# Side-chain swaps in a nanobody against a ribbon-helix-helix antitoxin

The surface this nanobody covered was mostly helical, with a short stretch of loop, and mixed hydrophobic side chains with lysines and acidic residues. It belongs to a ribbon-helix-helix domain protein from Eubacteriales, the antitoxin component of a toxin-antitoxin system.

Target sequence: MLSKNVFIDGIERLVLEYKDKGFDMTKEKAEQWYSFMKNMSESEFNRKIDNCLMTCRRSPTMADVLDIKDNPNETQRPQIPYI

Starting nanobody (VHH): QVQLVESGGGLVQAGGSLRLSCAASGRTFLLYRMAWFRQAPGKEREFVAAVSSDGNTEYADSVKGRFTISRDNAKNTVFLQMNSLKPEDTAVYYCAAGDLLEDSLAPESFAYWGQGTQVTVSS

Predicted complex (target, then binder):
Amino acid sequence: MLSKNVFIDGIERLVLEYKDKGFDMTKEKAEQWYSFMKNMSESEFNRKIDNCLMTCRRSPTMADVLDIKDNPNETQRPQIPYI
Amino acid sequence: QVQLVESGGGLVQAGGSLRLSCAASGRTFLLYRMAWFRQAPGKEREFVAAVSSDGNTEYADSVKGRFTISRDNAKNTVFLQMNSLKPEDTAVYYCAAGDLLEDSLAPESFAYWGQGTQVTVSS
Repeated sequence: MLSKNVFIDGIERLVLEYKDKGFDMTKEKAEQWYSFMKNMSESEFNRKIDNCLMTCRRSPTMADVLDIKDNPNETQRPQIPYI
Repeated sequence: QVQLVESGGGLVQAGGSLRLSCAASGRTFLLYRMAWFRQAPGKEREFVAAVSSDGNTEYADSVKGRFTISRDNAKNTVFLQMNSLKPEDTAVYYCAAGDLLEDSLAPESFAYWGQGTQVTVSS
């Protein structure tokens, strides 16, 4: 499982970028996010944090961090480059 | 790194009160649970009290009803109000911080420690 200290370090990186945009993390929210992310490797988790920081212009949701793709045939939004 | 600085220790007579403070800096305080430990000469460090980032508290049985832990998240500070002090409470008191998802009260589960403040309770 993803270690809790690696997870918290990733959340710290999001707080640094997004607190001025309204990002907040409570214990309950952190528990919920961890329950969805705990089976990732450290490298996959850090890649998702990196990708979010490079692409998300607003306070991220869990879906923004998990990189849930838009409808692939939708023309409103270009596909974000992978890192 | 979290930096932790304790203050408020001193000499007090049995039955007296002290309030310890711990100022935290360097990282986001809300992502950490905070605790007080103490160590008397020749003894192992023991758990005293903990407070989670959402305010839930836990106490060692030996201090329940006498000690109150609290935190002020706006000031990045944790407090220990110690009432009805006994000579057995004489120790160096340490502030500690651990990741908010970790629930263990063992000292090994806390990654960051202050230098300690001496509390001496005379009869």

Numbering is sequential along each chain and follows no antibody scheme. All structures and binding outcomes here were computed, and none was measured.

In the starting model, the binder's CDR1 gathered around target E12, while CDR3 lay against target K4, I8, K27 and their neighbours. Each variant was built on the running best and compared with it.

## L101Q

Predicted affinity after L101Q stood far below that of the starting design. This CDR3 leucine had nestled among target K4, F7, I8, A30, E31 and Y34. The variant could not be placed reliably, but a polar amide probably suited that largely hydrophobic pocket poorly.

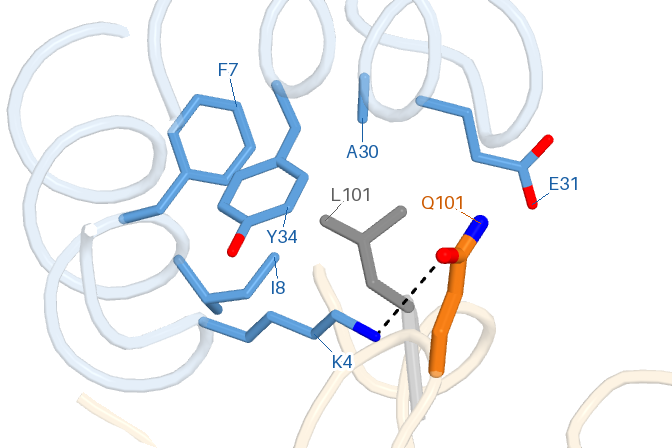
L101Q, with the old side chain in gray, the new one in orange, and target K4, F7, I8, A30, E31 and Y34 in blue. Only one of the repeated predictions is pictured each time, with dashes for its possible hydrogen bonds; the text goes by what most predictions agree on, which may be fewer bonds.

## L31A

L31A came out as a predicted regression from the running best. In CDR1, the leucine had rested on target I11, E12 and M25. No dependable pose emerged for the variant, though alanine was presumably too short to cover that patch.

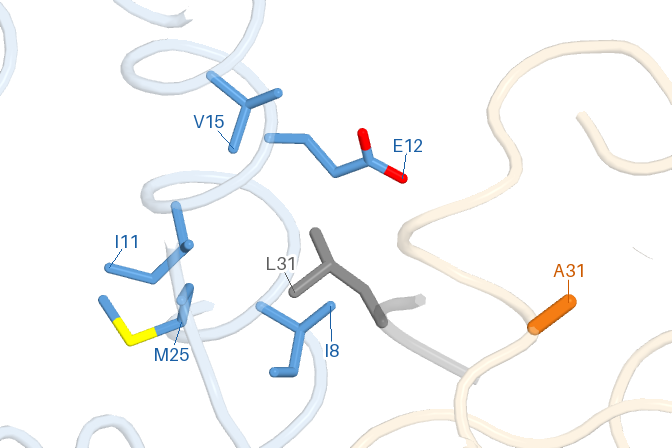
L31A laid onto the earlier design's pose, beside target I8, I11, E12, V15 and M25.

## T28I

Once T28I was made, the binder was expected to grip about as tightly as the running best, and the swap was not kept. The CDR1 threonine had touched target V15 and formed backbone and side-chain hydrogen bonds to E12. Isoleucine simply leaned on E12, perhaps making up in packing what it lost in hydrogen bonding.

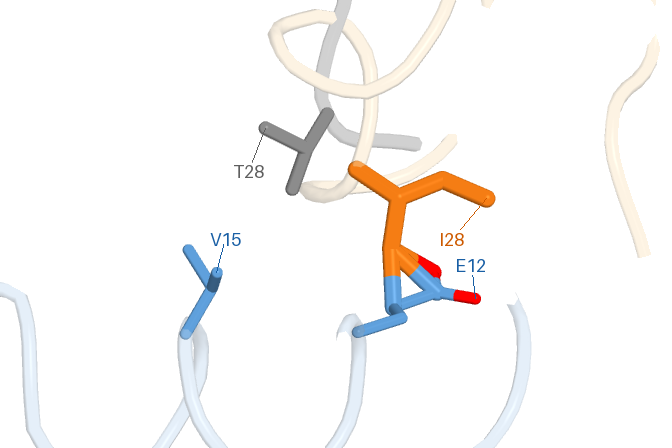
T28I beside target E12 and V15.

## L31F/L100K

The calculations indicated that L31F/L100K strongly disfavored complex formation. Binder L31 had covered target I11, E12 and M25, and L100 in CDR3 had lain against target K27. Phenylalanine may have been too bulky, or the new lysine may have repelled K27, but the pose was uncertain and neither swap was tested alone.

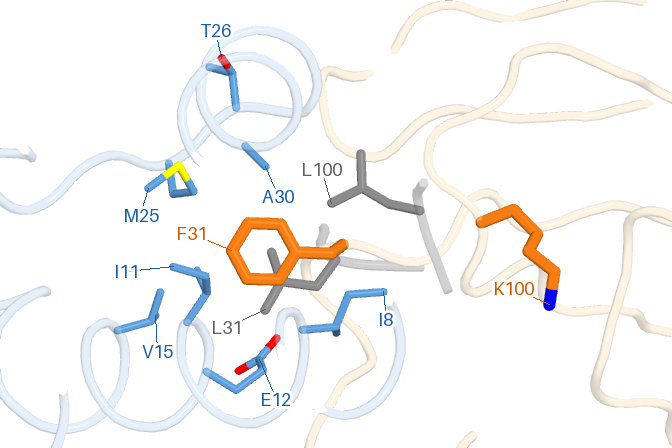
L31F/L100K with target I8, I11, E12, V15, M25, T26 and A30.

## D54Y/D99R

Following D54Y/D99R, the nanobody was predicted to bind much more weakly. D54 in CDR2 had sat near the like-charged target E28, and D99 in CDR3 against target I8. The variant had no trustworthy pose. A large cation near target K4 was a plausible liability, although the tyrosine could also have been responsible.

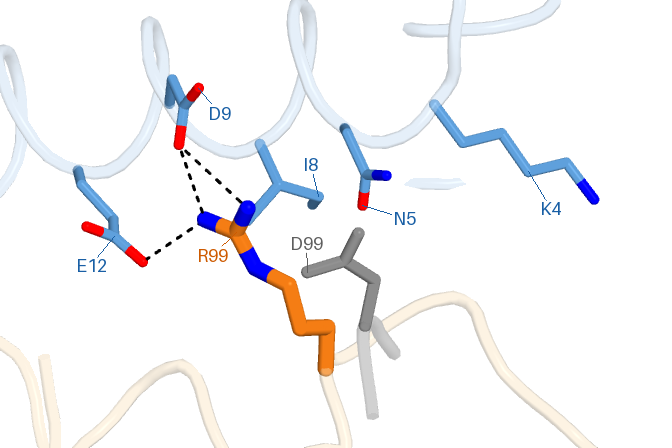
D99R with target K4, N5, I8, D9 and E12.

## D99N

With D99N in place, the target was predicted to be engaged better than by the running best. Asparagine kept the contact with target I8, added packing against K4 and hydrogen-bonded to N5. An amide can donate as well as accept hydrogen bonds and costs less to bury than a carboxylate, which likely helped here. D99N was carried forward.

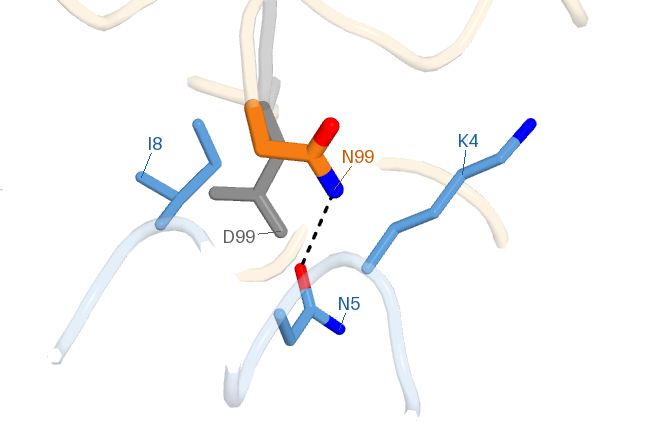
D99N with target K4, N5 and I8.

## Y32N

Modelled affinity after Y32N fell far below that of the running best. The CDR1 tyrosine had hydrogen-bonded to target E12, whereas asparagine only grazed target K27, and the pose shifted. Binder F29 and L30 moved onto target V15 and E12 respectively, while binder T28 left V15 and L31 left I11 and E12. The tyrosine may therefore have helped hold CDR1 in register.

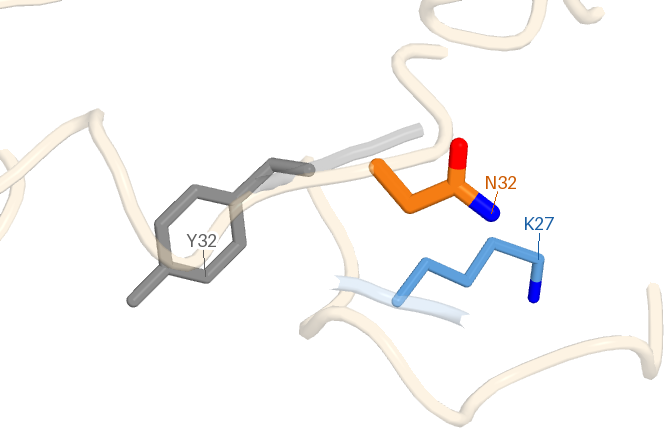
Y32N near target K27, with the old binder laid onto the new pose.

## E102I

E102I registered as no predicted change from the running best and was dropped. Both side chains at this CDR3 position merely brushed target K4, which probably explained the indifference. Binder N99 gained a hydrogen bond to the K4 backbone without evident benefit.

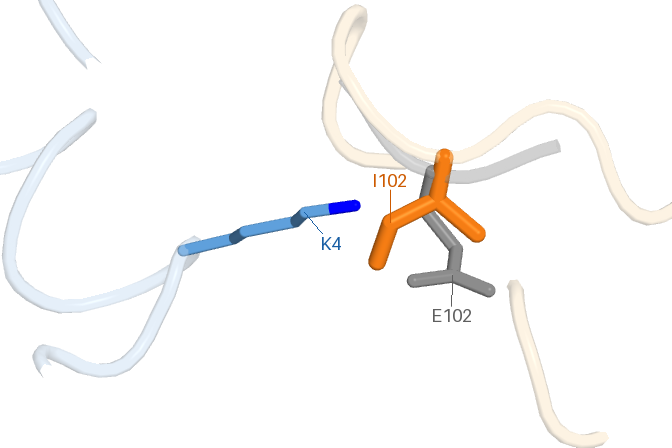
E102I beside target K4.

## A111D

Once A111D was made, the binder was expected to grip more tightly than the running best. The CDR3 alanine had made no consistent target contact, while aspartate reached target N5 with a hydrogen bond. Giving that amide another partner alongside binder N99 was the likely benefit. A111D joined D99N in the running best.

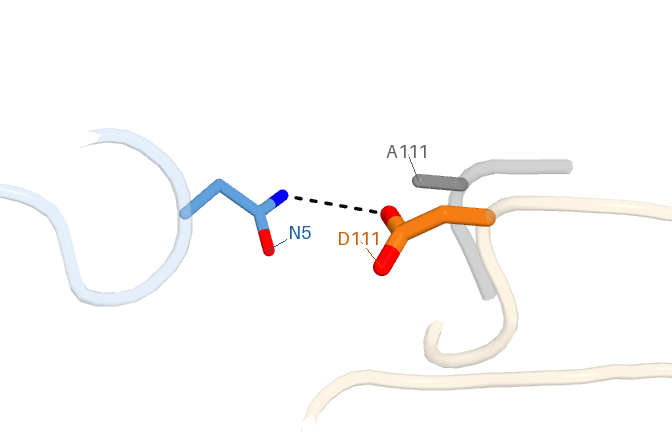
A111D beside target N5.

## L31V/E102G

By calculation, L31V/E102G heavily disfavored complex formation. Valine still touched target I8 and E12 but no longer reached I11 or M25. Binder G102, L100 and L101 gained backbone hydrogen bonds to target K27, and binder L30 met target V15. Meanwhile, the hydrogen bonds from binder T28 to target E12 and from binder D111 to target N5 disappeared. Lost hydrophobic coverage would fit the L31A result, but the glycine's share could not be separated out.

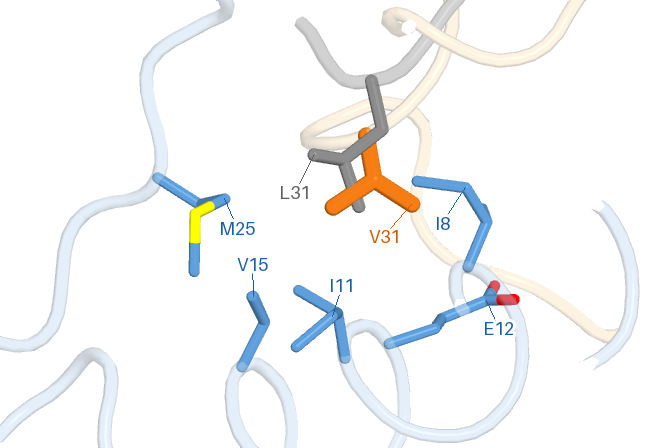
L31V with target I8, I11, E12, V15 and M25.

## L101Q on the D99N/A111D background

Following L101Q, this binder too was predicted to bind far more weakly. The leucine had contacted target K4, F7, A30, E31 and Y34, and glutamine again gave no reliable pose. The added bonds to target N5 apparently could not compensate.

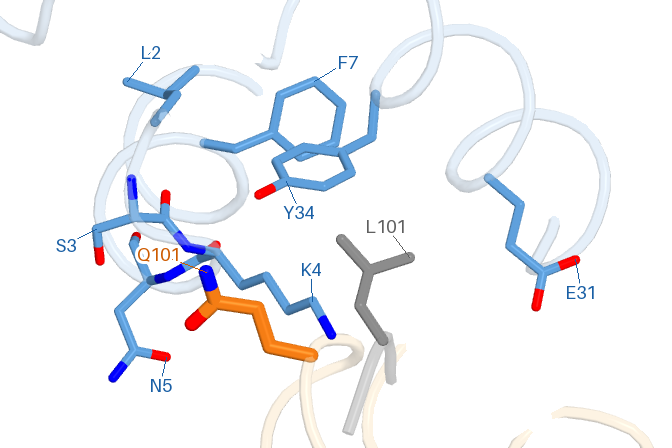
L101Q laid onto the earlier design's pose, with target residues including K4, F7, E31 and Y34.

## Y32T/L101G

With Y32T/L101G in place, modelled engagement of the target was far worse than for the running best. The pair removed both the tyrosine that bonded to target E12 and the leucine lodged by target F7 and Y34, leaving the pose unresolved. Given the earlier single swaps, either loss might have sufficed.

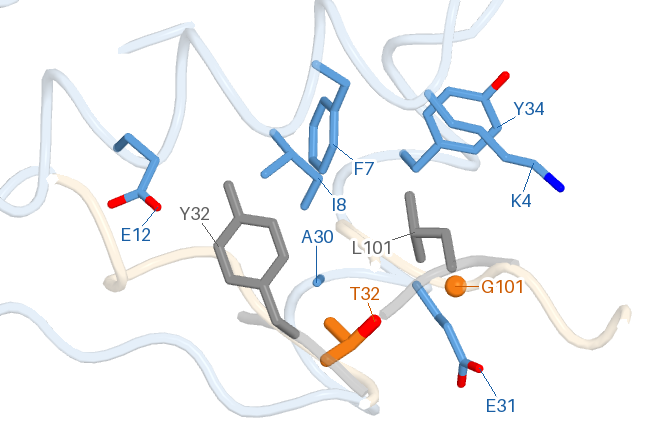
Y32T/L101G laid onto the earlier design's pose, with target K4, F7, I8, E12, A30, E31 and Y34.

## G98V

Computed affinity after G98V stood level with that of the running best, which stayed unchanged. Neither residue at this CDR3 position held a steady target contact, although binder L100 picked up packing against target I8.

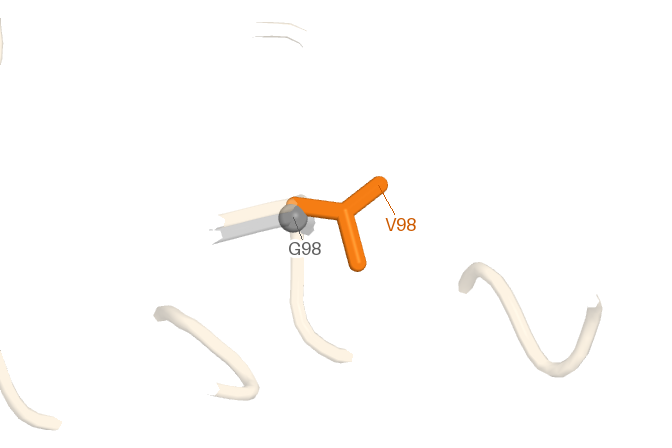
G98V, with no target residue close enough to be drawn.

## D103S

D103S amounted to no predicted change from the running best and was not retained. The CDR3 aspartate, salt-bridged to target K27 at the start, hardly touched it in the running best, so there was probably little to lose. Serine made no lasting contact, and binder D54 came near the like-charged target E28.

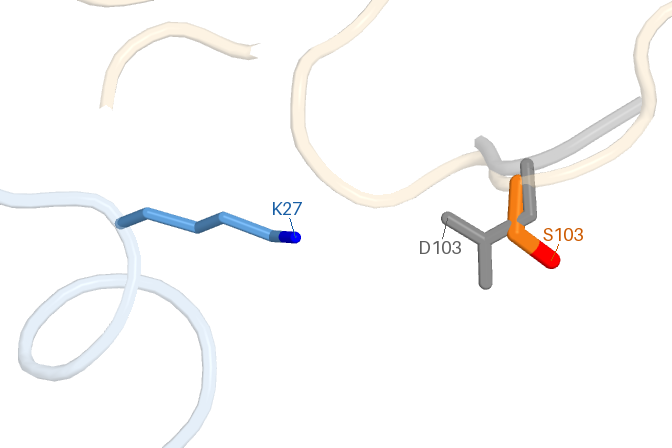
D103S near target K27.

## G98V/L100M

Once G98V/L100M was made, the binder was expected to hold the target more tightly than the running best. Leucine had lain on target K27 and A30, whereas methionine spanned I8, T26 and K27. Binder V98 still made no steady contact. At target E12, binder T28 gained packing and Y32 lost its hydrogen bond.

Since G98V alone had been neutral, the longer, more flexible methionine was the likelier contributor, though it may have needed the valine. Both swaps were carried forward.

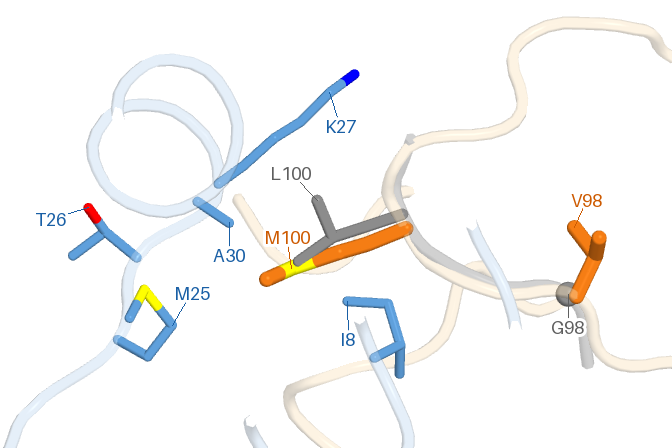
G98V/L100M with target I8, M25, T26, K27 and A30.

## G26Y

The calculations indicated that G26Y disfavored complex formation. This CDR1 glycine had only skimmed target E12, and tyrosine found no stable partner. Its binder neighbour R27 lost a salt bridge with target D9 and packing against E12, suggesting that glycine's small size or backbone freedom had helped position the arginine.

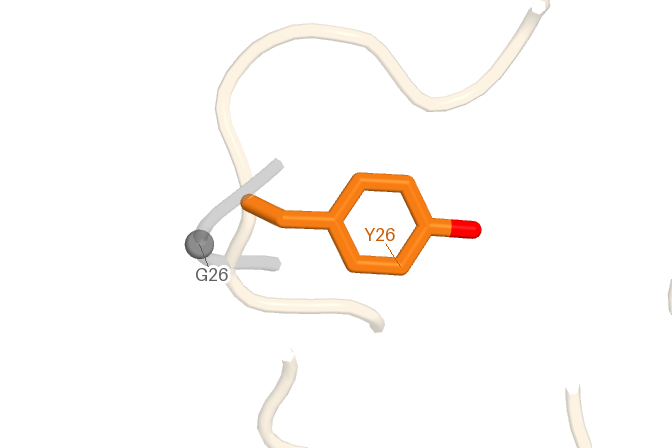
G26Y, with no target residue near enough to be drawn.

## The final design and what the target wants

The overall best was G98V/D99N/L100M/A111D, predicted to bind far better than the start, with a confidently modelled interface.

Final sequence: QVQLVESGGGLVQAGGSLRLSCAASGRTFLLYRMAWFRQAPGKEREFVAAVSSDGNTEYADSVKGRFTISRDNAKNTVFLQMNSLKPEDTAVYYCAAVNMLEDSLAPESFDYWGQGTQVTVSS

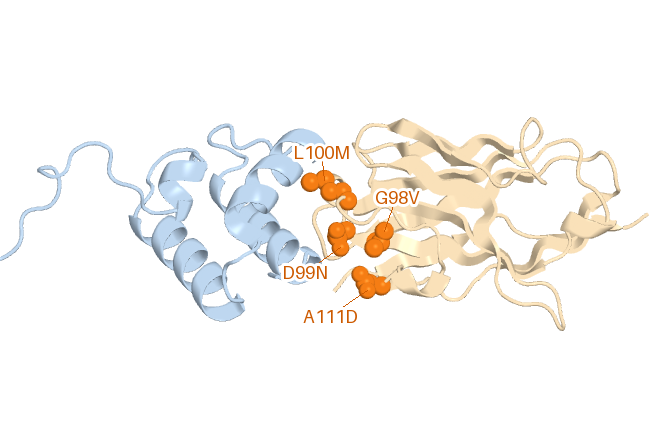
The whole final complex, with the target in pale blue, the binder in pale orange and the side chains that differ from the start as orange spheres.

The predictions favored leucine anchors at binder positions 101, in the pocket around target F7 and Y34, and 31, across target I8, I11, E12 and M25. Alongside them, they favored methionine at binder 100 together with V98, a neutral amide at 99 and an aspartate at 111, the last two hydrogen-bonding to target N5.

On the acidic side, the favored design salt-bridged binder R27 to target D9 and E12 and hydrogen-bonded binder T28 to E12. It also kept binder G26 and Y32, the latter perhaps more for its bulk than for its hydrogen bond, which the final model lacked. Binder positions 28, 102 and 103 each tolerated the single swap tried there.

The predictions argued against making binder L101 polar, shortening L31, replacing Y32 with a small polar residue or putting a large ring at 26. New positive charges at binder 99 and 100, near the target's lysines, also looked risky, though each was tried only as part of a pair.